The starting design is a 67-residue minibinder that lays its second helix and two loops against the target, an Immunity protein 35 domain-containing protein from an Armatimonadota bacterium. All structures and outcomes here come from computation, not from experiment.

Target sequence: MDETSPAVVGPVFRVTVPVTEKAAYDAVAEYLAHRTQHMELVIHQKPEFGLWIYYYQSAKYLRTHDISWALAGNGPILLDVTTGEAFLTGTAEPPAHYIAAYIRSRASKNGAVLGTDTMLGK

Starting binder: MENFFGPPTDYGKLSRSDAEEVAKEFKSPEKVERMIKQSKSVGNPEDPNFKPLLKFLDKVYEIVKSR

The two are predicted to dock like this:
Amino acid sequence: MDETSPAVVGPVFRVTVPVTEKAAYDAVAEYLAHRTQHMELVIHQKPEFGLWIYYYQSAKYLRTHDISWALAGNGPILLDVTTGEAFLTGTAEPPAHYIAAYIRSRASKNGAVLGTDTMLGK
Amino acid sequence: MENFFGPPTDYGKLSRSDAEEVAKEFKSPEKVERMIKQSKSVGNPEDPNFKPLLKFLDKVYEIVKSR
Repeated sequence: MDETSPAVVGPVFRVTVPVTEKAAYDAVAEYLAHRTQHMELVIHQKPEFGLWIYYYQSAKYLRTHDISWALAGNGPILLDVTTGEAFLTGTAEPPAHYIAAYIRSRASKNGAVLGTDTMLGK
Repeated sequence: MENFFGPPTDYGKLSRSDAEEVAKEFKSPEKVERMIKQSKSVGNPEDPNFKPLLKFLDKVYEIVKSR
């Protein structure tokens, strides 16, 4: 049971590893095109240790400032470059909270699987 | 580009007065409906803020429609 997790949902799609910046961006753009029935979007890709973060908004809203073209409720998409898996986030917290929650969840999983002492070899 | 609507908003805590302020930005209820449909298409149903957002926008729709 997920008792304390923020709304990080997924994976909603996966990119083949090794993940390139272009392949990841194109996959996010295609996912959003299908969801939005090909709305023109501006997508900003931001790297963050092991993740690529995608913020996006309606291009028409950005050009015209007409709020009726705006998206609301669209948290950034997180893509894990080590697995190729992409996740949706939420809007109740700043994006940094969802990013930290994902990283913490991943670190806990890695610690449980890999053990803790492999990096102390001398 | 990453700074879209400013800091996060708990839509469940917004008042009718907040909906009235937002309603001033819309010239017709059809424009509110369009924003609702577009926002639903990218929404995360597991986001606890998602249903409150939709309820808030429904209030904006009714205010604009009643003008």

In the binder's second helix, R34, M35, S39 and V42 follow the target from I67 to N74. The next loop brings binder N44 and D47 to the target's L88–T91 stretch, while binder F4, F5 and P8 add contacts from the N-terminal loop. Each mutant is built on the current lead, the best design so far.

## Q38M/L53I

Binder Q38, in the second helix, rests on target M39, and L53, in the third, on target A72. Is Q38M/L53I expected to raise or lower affinity? Neither, so the starting design stays.

The methionine spreads over target T36, Q37 and M39, but the isoleucine only grazes A72 and the binder shifts position. Gains and losses may cancel.

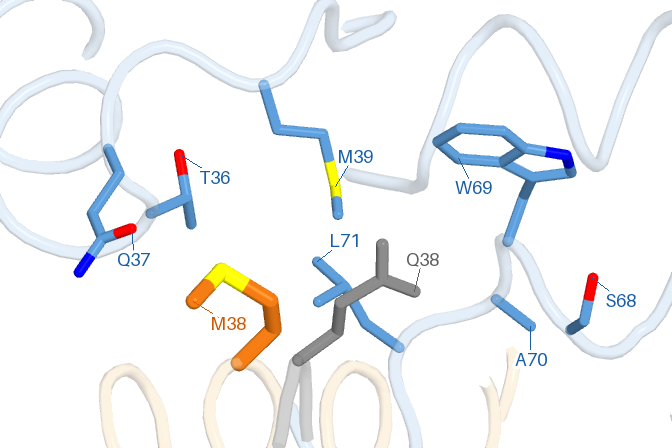
Q38M near target T36, Q37 and M39, with the old side chain gray, the new one orange and target residues blue. Dashes in these pictures mark polar contacts in a single prediction; the discussion ignores those that don't recur across predictions.

## K31R/N44D

Binder K31, in the second helix, touches target S68. Loop residue N44 contacts target V9 and L88 and hydrogen-bonds to the T89 backbone. Would K31R/N44D bind any differently? Yes, it is predicted to bind more weakly.

The arginine gains a salt bridge to target D66, but the aspartate loses the backbone bond, plausibly because it lacks asparagine's hydrogen-bond donor.

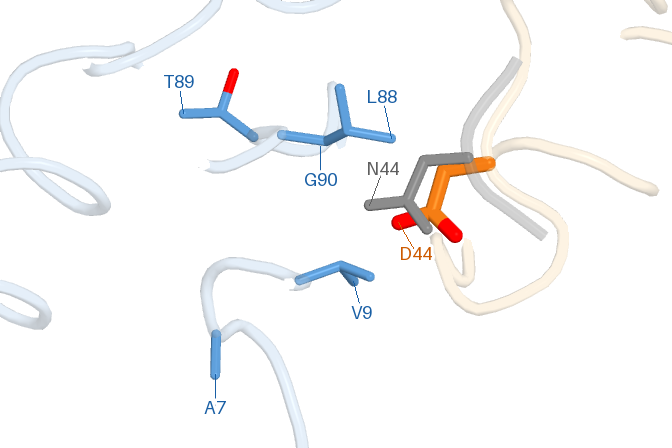
N44D beside target V9, L88 and T89.

## T9V/E46N

In the binder's loops, T9 skims target T91 and E46 leans on target V9. Does predicted binding go up, down or stay flat with T9V/E46N? Up, and this becomes the current lead.

The valine only brushes target T91 and A92, and the asparagine keeps the contact with target V9. These contacts don't explain the gain, and neither swap can be credited alone.

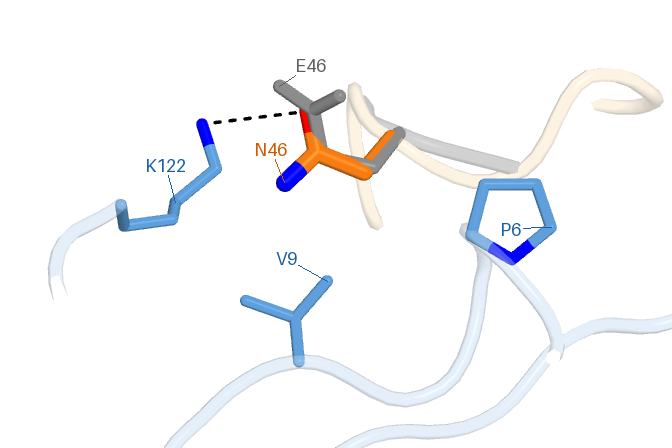
E46N with target P6, V9 and K122.

## M35K/N46Y

Binder M35 reaches from the second helix to target I67 and S68, while N46 sits against target V9. How would binding shift with M35K/N46Y? It is predicted to weaken sharply.

The mutant cannot be placed reliably on the target, so there are no contacts to read. Putting a charge against nonpolar target I67 may be costly, though the bulky tyrosine could also be responsible.

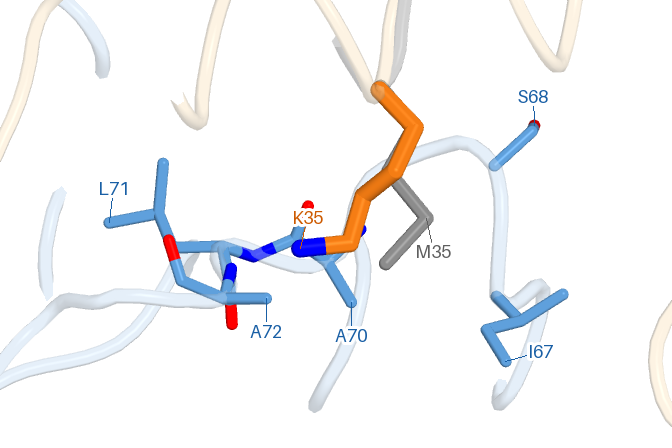
M35K laid onto the earlier design's pose, near target I67, S68 and A70.

## F4H/V9D

In the current lead's N-terminal loop, F4 lies on target H44, and binder V9 lightly touches target T91 and A92. Would F4H/V9D bind better or worse? Far worse, by prediction.

The histidine only grazes target Q57 and L62, the aspartate finds no lasting partner, and binder P8 leaves target E93 and P94. Making two nonpolar positions polar probably loosens this loop.

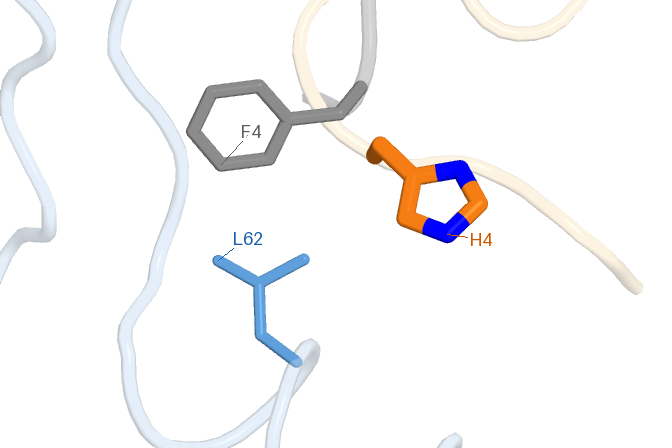
F4H near target L62, with the old binder laid onto the new pose.

## F4E/V42Q

Binder F4 contacts target H44, and V42, at the end of the second helix, nestles among target Y56, L71 and N74. Does F4E/V42Q hold the target more tightly or more loosely? More loosely, in the model.

The glutamate makes no stable contact. The glutamine hydrogen-bonds to target Y56 and the A72 backbone, but binder S39 loses its own bond to A72, so the new bonds may partly just replace an old one.

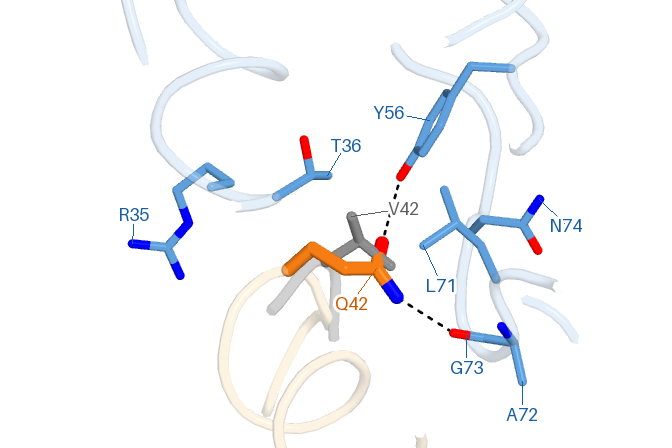
V42Q among target R35, T36, Y56, L71 and A72.

## E2R/N44D

Binder E2, near the N-terminus, has no regular partner. N44 now hydrogen-bonds to the backbones of both target A7 and T89. Should E2R/N44D enhance or reduce affinity? It is expected to reduce it greatly.

The arginine stays unengaged, and the aspartate touches target V9 and L88 without making either bond. Both mutants carrying N44D have lost ground, which suggests that the amide matters.

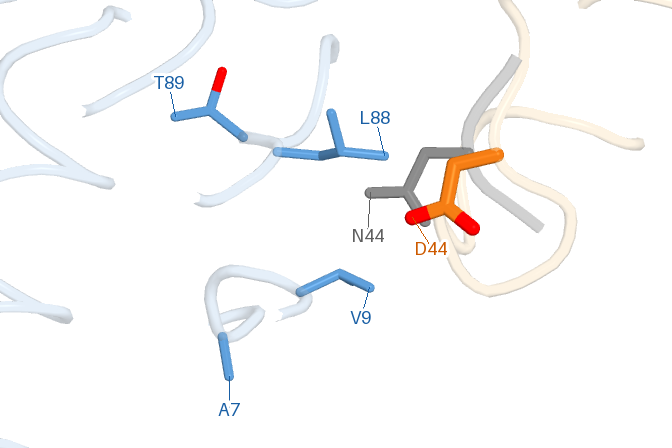
N44D with target A7, V9, L88 and T89.

## E2L/E25D

Binder E2 is still free, while E25, in the first helix, lies against target I67. Would E2L/E25D change how the binder holds on? Yes, it is predicted to bind more strongly, and it becomes the current lead.

The leucine settles on target I67 as the shorter aspartate draws back, and binder F4 gains target Y61, I67 and A70. A small hydrophobic cluster seems to form, though the two swaps' shares can't be separated.

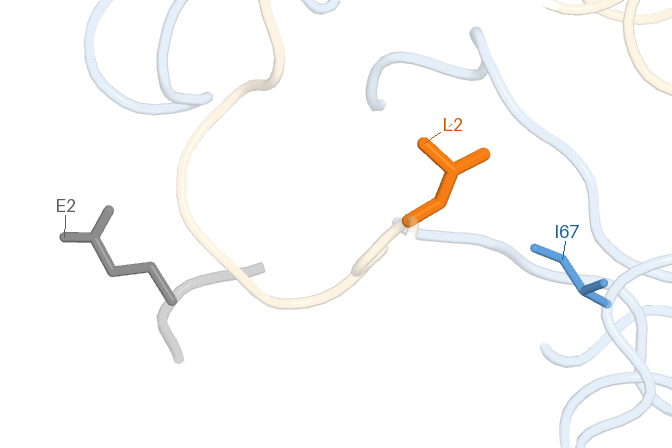
E2L beside target I67, with the old binder laid onto the new pose.

## M1Q/D47V

Binder M1 hardly reaches target I67. Loop residue D47 sits on target G90 and hydrogen-bonds to both the backbone and side chain of T91. Is computed binding up, down or flat with M1Q/D47V? Down, by a lot.

The glutamine finds target H44, and the valine moves to target V9 and L88. Its side chain cannot hydrogen-bond, and binder N44 loses its two bonds as well, so D47 may help position the whole loop.

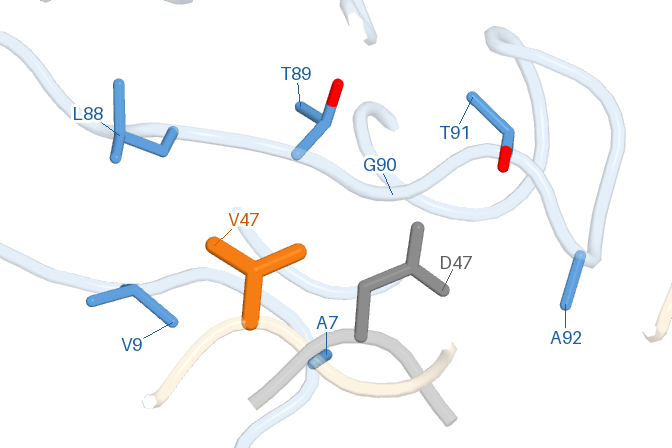
D47V near target V9, L88, G90 and T91.

## Q38N/S41A

In the binder's second helix, Q38 touches target M39 and S41 hydrogen-bonds through its backbone to target R35. How would binding move with Q38N/S41A? It is predicted to stay about the same, and the current lead is kept.

Both contacts survive. Asparagine still reaches target M39, and a bond made by the backbone presumably has no need of serine's hydroxyl.

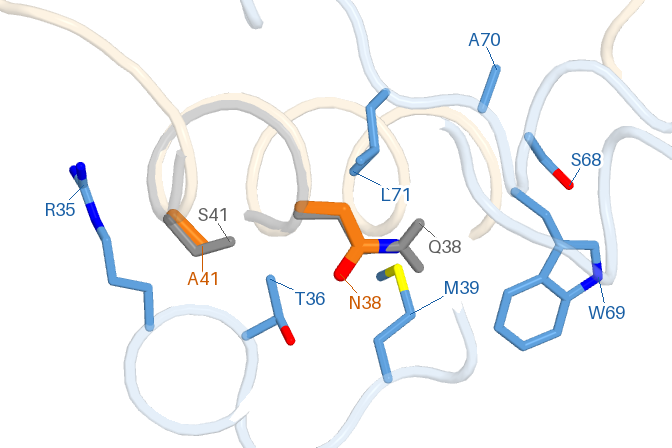
Q38N and S41A with target R35, T36 and M39.

## R34I/N44F

From the second helix, binder R34 hydrogen-bonds to target S68 and lies on W69, while binder N44 links the target's A7 and T89 backbones. Would R34I/N44F bind better or worse than the current lead? Much worse, according to the model.

The isoleucine keeps only target W69, and the phenylalanine covers target V9, L88, T89 and G90. Both give up hydrogen bonds, which the added nonpolar contact apparently cannot repay.

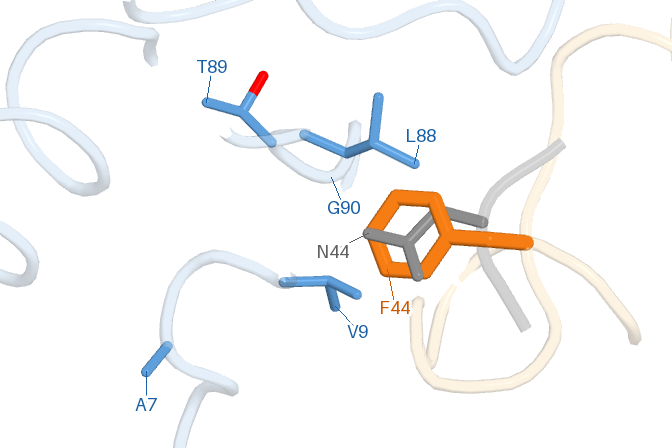
N44F against target V9, L88, T89 and G90.

## F4Y/N44S

Binder F4 now sits among target Y61, I67, A70 and A72, and N44 bonds to target A7 and T89. Is the grip of F4Y/N44S tighter or looser? It is predicted to be far looser.

The tyrosine contacts target Q57 and Y61, leaving the rest of the patch, perhaps to accommodate its hydroxyl. The serine makes only glancing contacts and seems too short for asparagine's bonds.

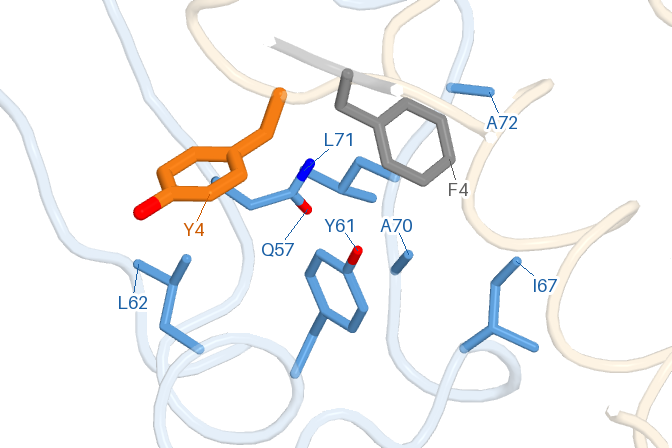
F4Y among target Q57, Y61, I67, A70 and A72.

## F5V/M35F

Binder F5, in the N-terminal loop, touches target L62, and M35 covers target I67 and S68. Is F5V/M35F expected to enhance or reduce affinity? To reduce it.

The smaller valine loses touch with the target, and the new ring lies on target A70, L71 and A72. Binder Q38 gains hydrogen bonds to the target backbone, but these apparently don't offset the contacts given up.

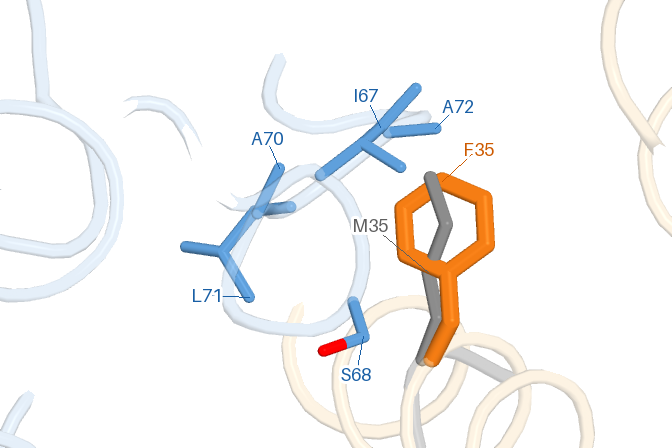
M35F along target I67, S68, A70, L71 and A72.

## P8V/S39D

Binder P8 rests on the target's A92–P94 loop, and S39, in the second helix, hydrogen-bonds to the target A72 backbone. Would P8V/S39D bind differently from the current lead? Yes, the modelled binding is weaker.

The valine keeps proline's partners, and the aspartate bonds to the backbones of target A72 and G73. However, binder V42 loses target Y56 and L71. The larger, charged residue may unsettle the helix's fit, or the loop may miss proline's rigidity.

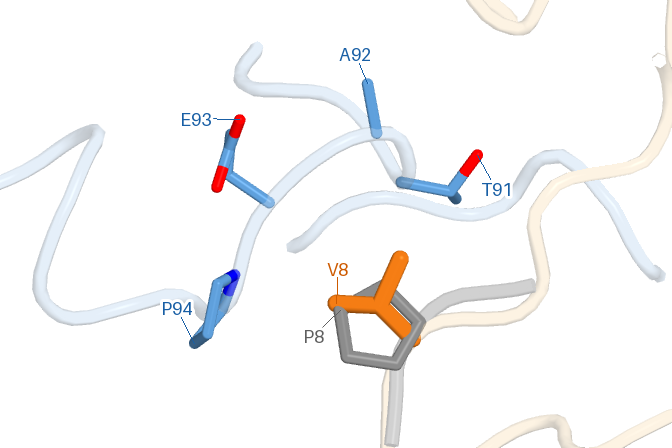
P8V beside target A92, E93 and P94.

## V9F/N44F

Binder V9 just brushes target T91, while N44 touches target L88 alongside its two bonds. Does V9F/N44F send predicted binding up, down or nowhere? Steeply down.

Binder F9 gains a backbone-to-backbone hydrogen bond with target T91. F44 again covers the target's surface without bonding to A7 or T89, and that loss is a likely cause.

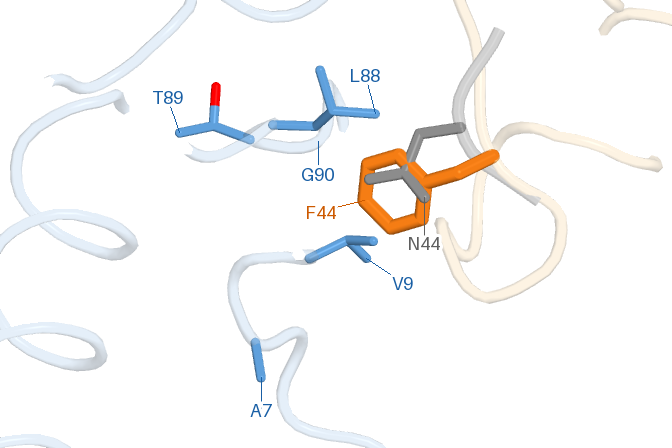
N44F with target A7, V9, L88 and T89.

## F26Y/N44S

Binder F26, in the loop after the first helix, lies on target I67 and S68, and N44 bridges target A7 and T89. What would F26Y/N44S do to binding? It is expected to weaken it greatly.

The tyrosine keeps the same partners, although binder M35 loses its hold on them. The serine again makes neither of asparagine's bonds, which points to position 44 without clearing the tyrosine.

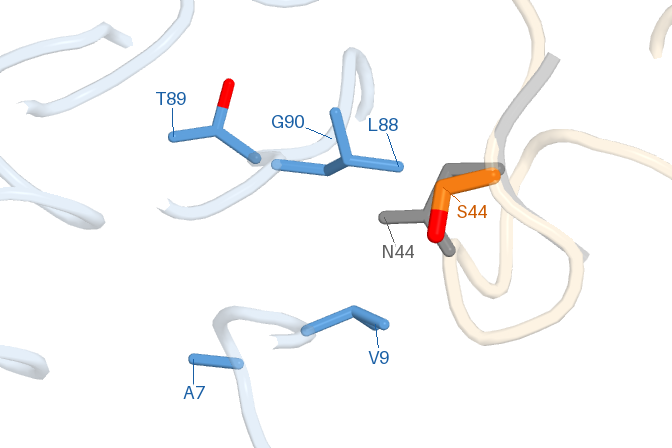
N44S near target A7, V9, L88 and T89.

## P8S/D47L

Binder P8 lies along target A92, E93 and P94, and D47 hydrogen-bonds to target T91. Would P8S/D47L be a better or worse binder? It is predicted to be far worse.

The serine's backbone bonds to target T91, but proline's contacts go. The leucine touches target V9, T89 and G90, and binder L2 and F4 slip off target I67. Like valine earlier, leucine cannot replace aspartate's hydrogen bonds, which probably contributes.

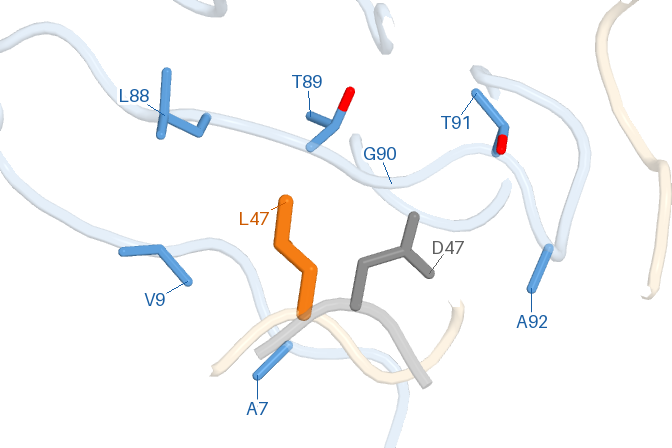
D47L among target V9, T89, G90 and T91.

## What the target wants

The best design overall is the E2L/E25D mutant, which also carries T9V/E46N and is predicted to bind far better than the start, with a confidently modelled interface.

Final binder: MLNFFGPPVDYGKLSRSDAEEVAKDFKSPEKVERMIKQSKSVGNPNDPNFKPLLKFLDKVYEIVKSR

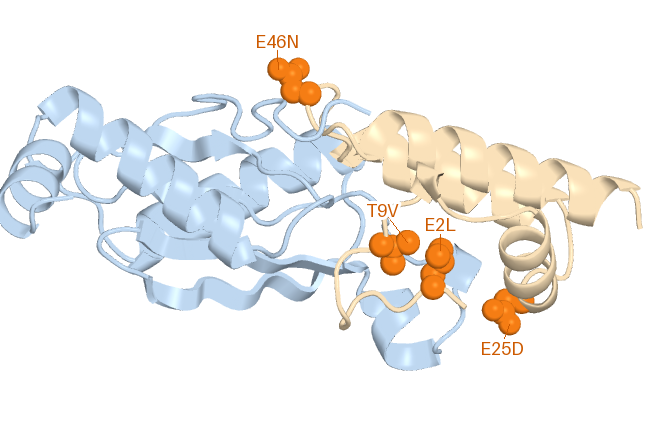
The final complex, with the target pale blue, the binder pale orange and the side chains changed from the start as orange spheres.

The predictions favor precise polar contacts in the loop after the binder's second helix: asparagine at 44 for the target A7 and T89 backbones, and aspartate at 47 for target T91. Every mutant that replaced either did worse, although each also carried a second swap.

Around target Y61, L62 and I67, they favor nonpolar side chains, supplied by binder L2, F4, F5, F26 and M35. Along the second helix, they favor keeping binder R34 bonded to target S68, a small S39 at target A72, and a compact V42 against target Y56 and L71. Proline at binder position 8 appears to suit the target's A92–P94 loop, while binder positions 38, 41 and 53 tolerate the modest changes tried.

The changes to avoid appear to be polar or charged groups at binder position 4, lysine or a bulky ring at 35, and any trade of the hydrogen bonds at 44 and 47 for extra nonpolar contact.